Substitutions in a nanobody directed at a response regulator receiver protein

The target is a response regulator receiver protein from Aureimonas sp. AU4, possibly a single domain of it. The site is a helical surface and an adjoining loop, where nonpolar side chains lie beside serines and charged residues. All structures and binding outcomes here are computed predictions, not experimental measurements.

Target sequence: MTTNDVLKNAADSPIAGKRVLIAEDDFYIAADLAYAFEREGAVVVGPLSTLAEGVAAASSGNPLDGAVLDINLFGERTYPLVDMLRERGVPCVLATGYGRSAIPILYQHIPHHQKPFDSQAVIASLFG

Starting nanobody (VHH) sequence: EVQLVESGGGLVQAGGSLRLSCVASGITSSLKSVAWYRQPPGNERDWVATIIGDFTVYADSVKGRFTVSRDNAKNTLYLQMNSLEPEDTATYYCWDLRNQIWGQGTLVTVSS

The two are predicted to dock like this:
């Protein structure tokens, strides 16, 4: 079995086929995150720029394997969205301009990437 | 097993009000995270509102007209719909985020 064995032995990303919600209101940051995840074969839900859009996506019956969330979307804190995703058992990471001390104690266990960040590091912290 | 049952739908004139109920069985605490959706005839389901614990988020199209409330003693979630318009005509569903189950839906028809 020559051809299929070569394809199976290629460096497949562990996130190929994973559905990832991205909630980020900065267009260029959102595009960079989406590109990094999609290049690895993930399916990006979004990028979404408002809390309401994020809540709508997270409230659906559609599968989610992970989420990358800014903690502030146009002045609205995203912690209700974090709570929804936790209720669904969806792993989350925070990718935000805020430092850890600005994050409430209840949410400090969530992996946190302060801007500017490396999108590959975000991917690694979400999926390993 | 968790089941959700919506009720309270019906025919109402524009400007009127209805209160929908979503009753859960087989759950004592899981109605903490529930979404309301609606499906207009011939259209996709649209998100209406979500309650997470004591926090509620509304779609822009219903903000200020619809209110979600919960009665923990009755294991029931309510959607109060005021100032109804024909575009609010839809089958309304509740969705339990934790158990990922839908109710059967209740039809709301708003006539002009």
């Amino acid at each position: 079995m020559t051809t299929n064995d070569v394809l199976k032995n290629a460096a497949d990303s562990p996130i190929a086929g994973k559905r990832v919600l991205i909630a980020e209101d900065d267009f260029y940051i959102a595009a960079d995150l989406a590109y990094a995840f999609e290049r690895e074969g993930a399916v990006v839900v979004g990028p979404l720029s408002t809390l309401a859009e994020g809540v709508a996506a997270a409230s659906s019956g559609n599968p989610l394997d992970g989420a990358v969330l800014d903690i502030n979307l146009f002045g609205e804190r995203t912690y209700p969205l974090v709570d929804m995703l936790r209720e669904r058992g969806v792993p989350c990471v925070l990718a935000t301009g805020y430092g850890r001390s600005a994050i409430p104690i209840l949410y400090q266990h969530i992996p946190h990437h302060q801007k500017p960040f490396d999108s590959q590091a975000v991917i690694a912290s979400l999926f390993g | 097993e968790v089941q959700l049952v919506e009720s309270g739908g019906g025919l109402v004139q524009a400007g009127g009000s209805l209160r929908l109920s979503c009753v859960a069985s087989g759950i004592t605490s899981s109605l903490k995270s529930v979404a309301w959706y609606r499906q207009p005839p011939g259209n996709e389901r649209d998100w209406v509102a979500t309650i997470i614990g004591d926090f509620t988020v509304y779609a822009d199209s219903v903000k200020g007209r619809f209110t979600v409330s919960r009665d923990n003693a009755k294991n029931t979630l309510y959607l109060q719909m005021n100032s109804l318009e024909p575009e609010d005509t839809a089958t309304y569903y509740c969705w339990d985020l934790r158990n990922q189950i839908w109710g059967q839906g209740t039809l709301v028809t708003v006539s002009s």

Numbering is sequential along each chain, and residues belong to the binder unless marked as the target's. The starting design, which is the first running best, meets the target mainly through CDR2, CDR3 and the framework residues Tyr37 and Trp47.

The variant carrying Thr50→Val, Phe55→Tyr and Leu97→Val is predicted to bind far worse than the running best. In CDR2, Thr50 originally hydrogen-bonds to target Ser59 and touches target Val55 and Met84, while Phe55 rests on target Pro80. Leu97 in CDR3 meets target Ser59 and Met84. The variant cannot be placed reliably. Losing the threonine hydroxyl may matter, but no substitution is isolated.

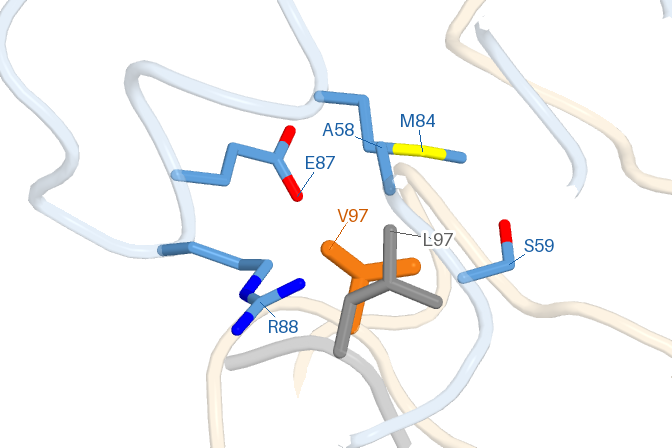
Leu97→Val near target Ser59, Met84 and Glu87, with the old side chain gray, the new one orange and target residues blue. Here and below, any dashes link polar atoms that lie close in one sampled model; some don't hold up in repeat predictions, and the text doesn't count them.

With Ser33→Asn, Phe55→Lys and Trp95→Thr, the binder is expected to grip the target far worse. Ser33 in CDR1 originally touches target Glu87, and Trp95 in CDR3 covers target Ser59, Ser60 and Gly61. No dependable complex emerges, plausibly because two aromatic contact surfaces disappear together.

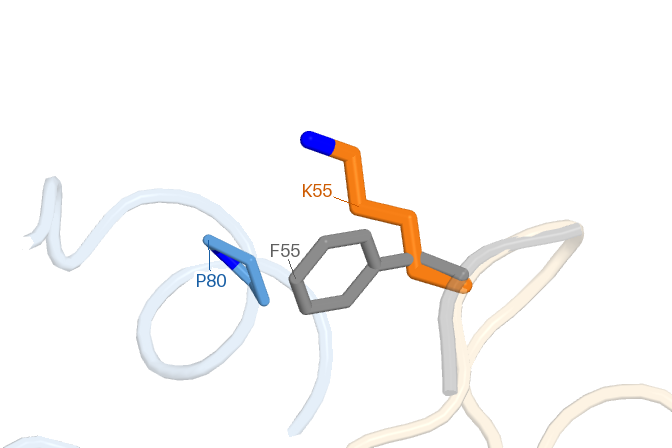
Phe55→Lys beside target Pro80, with the variant laid onto the earlier pose.

The binder bearing Val57→Pro is modelled to stick far less well than the running best. Val57 in CDR2 lies against target Ala52 and Val55, whereas the variant has no well-defined binding mode. Proline removes a backbone hydrogen-bond donor and may distort this stretch of chain.

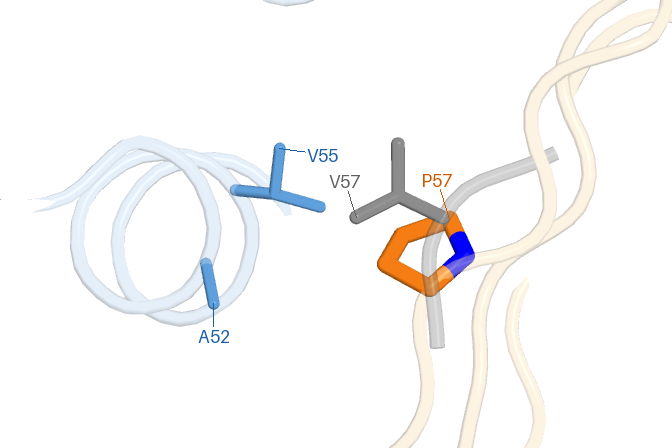
Val57→Pro beside target Ala52 and Val55.

The Gln100→Arg variant outperforms the running best in predicted binding and replaces it. Gln100 in CDR3 only grazes target Arg88. Arginine lies against target Gly61 and hydrogen-bonds to its backbone, while Ile52 gains contact with target Val55. These additions appear to outweigh placing a positive charge near target Arg88.

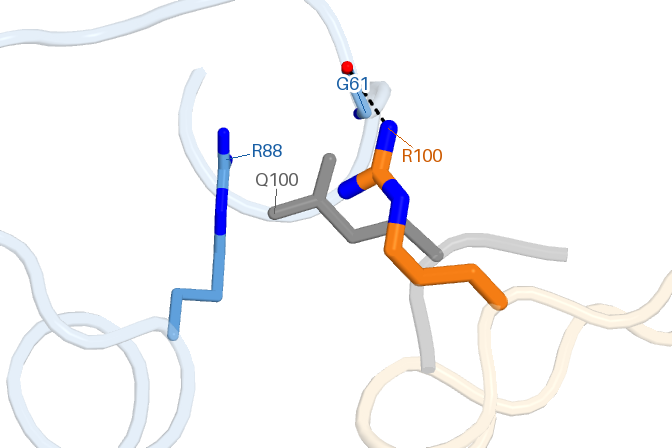
Gln100→Arg with target Gly61 and Arg88.

For Ile52→Leu, Phe55→Tyr and Arg100→Val, the predicted outcome is a large loss of affinity. Ile52 in CDR2 contacts target Val55, Pro80 and Met84 in the running best, but the variant's placement is uncertain. Valine cannot reproduce the side-chain hydrogen bond to target Gly61, although either CDR2 change could also contribute.

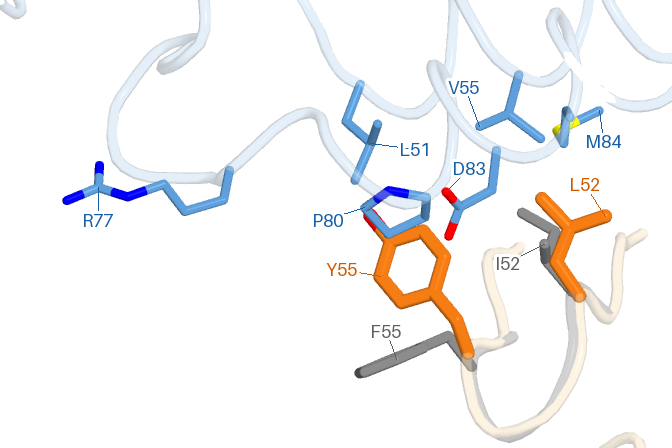
Ile52→Leu and Phe55→Tyr laid onto the earlier pose, near target Val55, Pro80 and Met84.

The variant carrying Tyr58→Gln falls below the running best in computed binding. Tyr58 in CDR2 only brushes target Ala52, and glutamine makes no steady contact. Elsewhere, Trp47, Thr50 and Ile52 lose contact with target Val55, Met84 and Pro80, respectively, while Phe55 gains target Leu51 and Arg98 gains target Glu87. The tyrosine may therefore act indirectly, by positioning its neighbours.

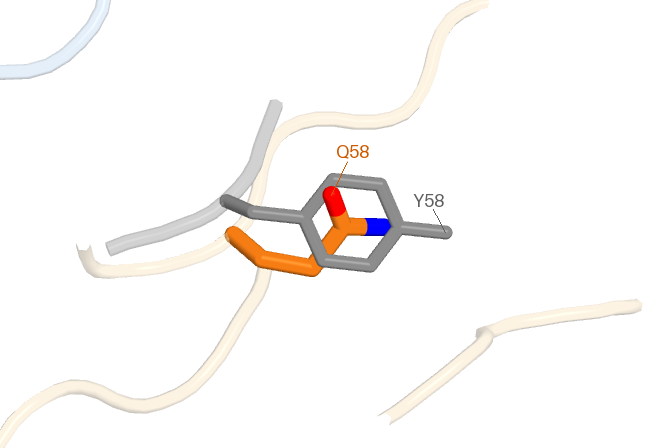
Tyr58→Gln, with no target residue close enough to be drawn.

With Ile52→Phe, the binder is predicted to grip the target far better, and it becomes the running best. Position 52 keeps target Met84 and exchanges target Val55 and Pro80 for target Asp83 and Glu87. The broader ring probably fits well over the methionine and the carbon portions of the acidic side chains. The gain comes even though Tyr37 loses contact with target Ser59.

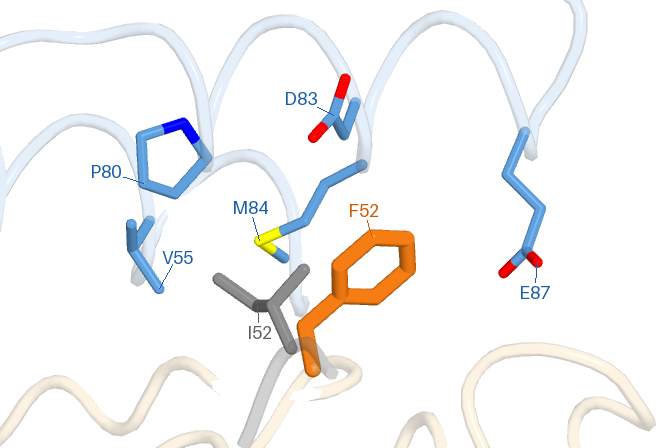
Ile52→Phe among target Val55, Pro80, Asp83, Met84 and Glu87.

The binder bearing Thr50→Ile, Phe52→Arg and Leu97→Arg is expected to stick far worse than the running best. It gives up the hydroxyl that bonds to target Ser59, the leucine against that serine and the ring on target Met84, and no reliable complex results. Nearby acidic target residues apparently do not make the arginines sufficient compensation.

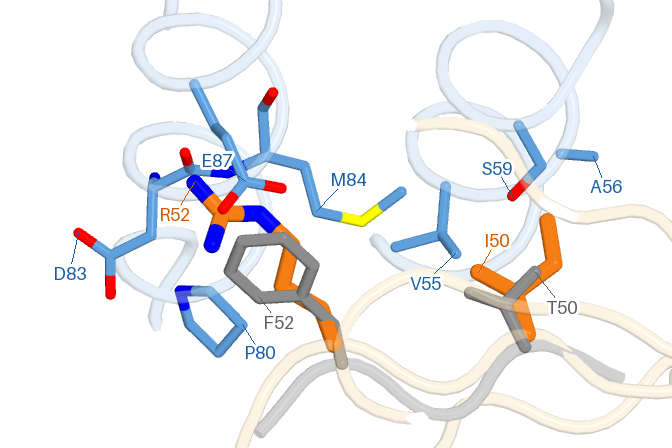
Phe52→Arg and Thr50→Ile laid onto the earlier pose, near target Ser59, Asp83, Met84 and Glu87.

The variant with Leu97→Gln, Arg98→Pro and Arg100→Asn greatly underperforms the running best in predicted binding. The salt bridge from Arg98 to target Glu87 and the bond from Arg100 to target Gly61 are lost, and the binder docks differently. Gln97 now touches target Tyr79 and hydrogen-bonds to target Asp83, Pro98 grazes target Arg77, and Asn100 meets target Pro104. This suggests that CDR3 helps set the binder's orientation.

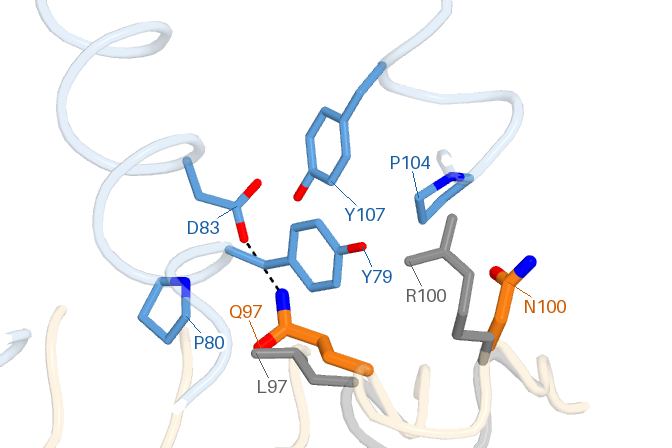
Leu97→Gln and Arg100→Asn near target Tyr79, Asp83 and Pro104, with the old binder laid onto the new pose.

For Leu97→Asn, Arg98→Lys and Arg100→Tyr, the prediction is a loss of affinity. Asn97 keeps target Ser59 and hydrogen-bonds to the backbone of target Ala58, while Tyr100 bonds to target Arg88 instead of target Gly61. Lys98 has no steady contact despite retaining the charge, and Lys32 takes over the salt bridge to target Glu87. Trp95 gains target Gly61, and Trp47 loses target Val55. Together, the new contacts seem to be worth less than the old.

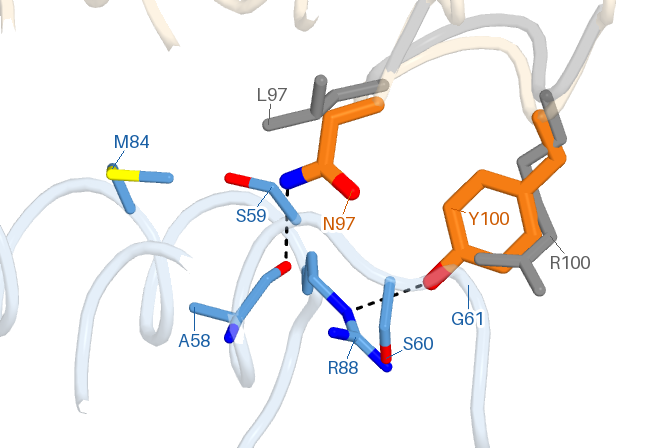
Leu97→Asn and Arg100→Tyr with target Ala58, Ser59, Gly61 and Arg88.

The variant carrying Ser33→Asn roughly matches the running best in modelled binding and is not retained. The hydrogen bond from Ser33 to target Glu87 gives way to a marginal contact, so that bond seems to contribute little. This also suggests that the earlier loss involving Ser33→Asn owed more to Phe55→Lys or Trp95→Thr.

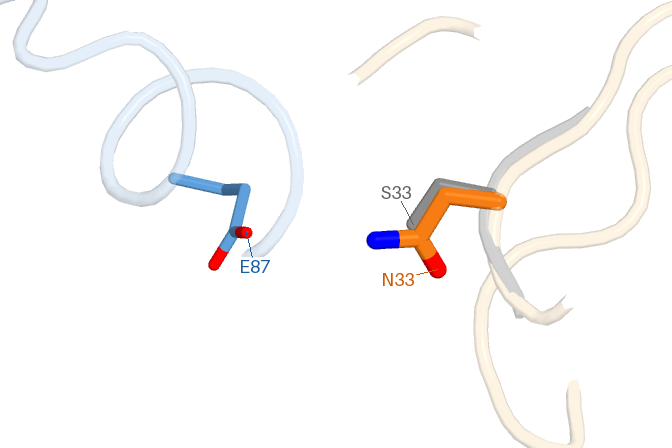
Ser33→Asn beside target Glu87.

With Val57→Asn, the binder's computed grip is far weaker. The valine sits on target Ala52 and Val55, and the variant finds no convincing placement. A polar amide is probably costly to bury against these nonpolar side chains.

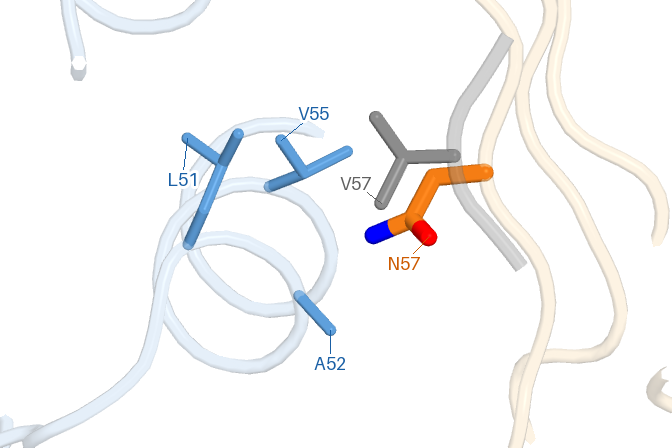
Val57→Asn near target Leu51, Ala52 and Val55.

The binder bearing Thr50→Tyr is predicted to stick far worse than the running best. Threonine fits against target Val55 and Met84 while hydrogen-bonding to target Ser59, and no trustworthy complex forms without it. Tyrosine also has a hydroxyl, but carries it at the end of a ring that is probably too large for this space.

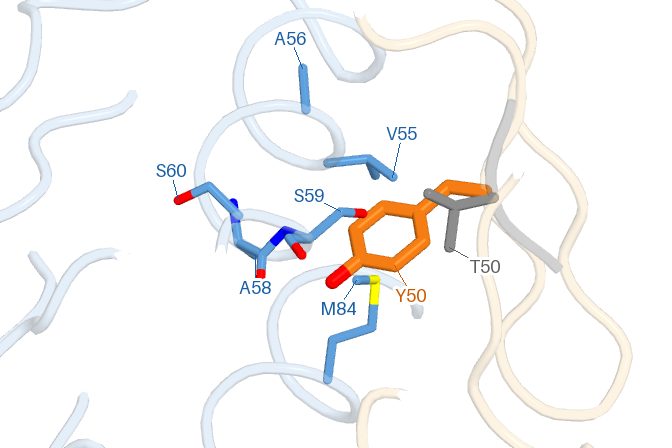
Thr50→Tyr laid onto the earlier pose, near target Val55, Ser59 and Met84.

The variant with Lys32→Asp, Val34→Met and Val57→Ala outperforms the running best in computed binding, and all three substitutions are carried forward. CDR1 positions 32 and 34 make no steady target contact before or after. Ala57 keeps target Val55 but loses target Ala52, and Phe55 gains target Val55. A smaller nonpolar residue may let CDR2 settle against the helix, but the gain cannot be assigned to one substitution.

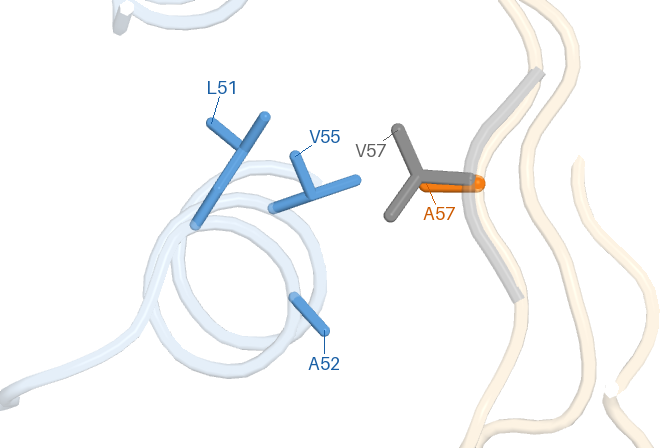
Val57→Ala near target Leu51, Ala52 and Val55.

For Phe55→Trp, the predicted outcome is a large drop in affinity. Phenylalanine touches target Leu51, Val55 and Pro80. Tryptophan keeps the latter two and trades target Leu51 for target Met84. The larger ring may fit this nonpolar patch less well, although the contacts alone do not explain the size of the loss.

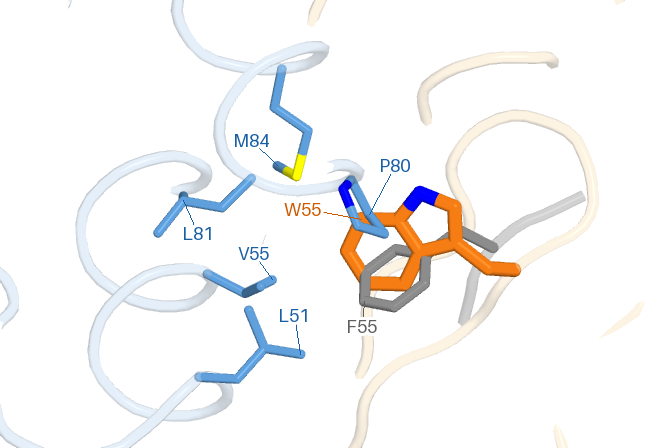
Phe55→Trp among target Leu51, Val55, Pro80 and Met84.

The variant carrying Ser33→Pro is modelled to bind worse than the running best. The hydrogen bond to target Glu87 disappears and proline makes no steady contact, while Thr50 picks up target Met84. Because asparagine gives up the same bond at no evident cost, the penalty more likely reflects proline's constraint on the CDR1 backbone.

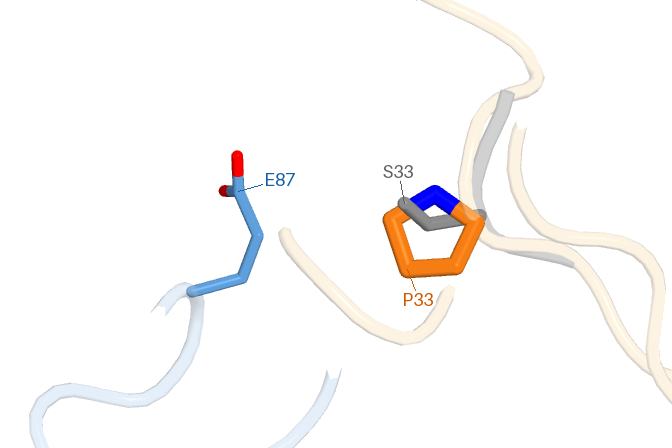
Ser33→Pro beside target Glu87.

The best design overall carries Lys32→Asp, Val34→Met, Ile52→Phe, Val57→Ala and Gln100→Arg. It is predicted to bind far better than the starting nanobody, and its interface is modelled with confidence.

Final sequence: EVQLVESGGGLVQAGGSLRLSCVASGITSSLDSMAWYRQPPGNERDWVATIFGDFTAYADSVKGRFTVSRDNAKNTLYLQMNSLEPEDTATYYCWDLRNRIWGQGTLVTVSS

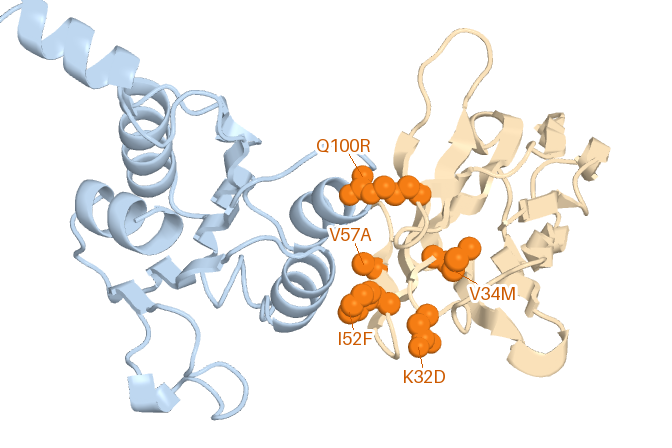
The whole final complex, with the target pale blue, the binder pale orange and the side chains that differ from the start as orange spheres.

Against this target, the predictions favor a closely fitted, largely nonpolar CDR2 surface on the helices. Phenylalanine at position 52, over target Asp83, Met84 and Glu87, gives the clearest gain. Phenylalanine also suits position 55, against target Leu51, Val55 and Pro80. Position 50 appears to need a compact residue such as threonine that can hydrogen-bond to target Ser59, and position 57 a small nonpolar one, alanine or valine. Trp47 covers target Ala52, Val55 and Ala56, though it is never varied, and Tyr58 seems worth keeping despite little direct contact.

In CDR3, the predictions favor Trp95 and Leu97 at target Ser59, Arg98 paired with target Glu87, and Arg100 reaching the backbone of target Gly61, although only the last is tested alone. They disfavor larger rings at positions 50 and 55, proline at positions 33 and 57, a polar amide at position 57, and replacing the CDR3 contact residues together.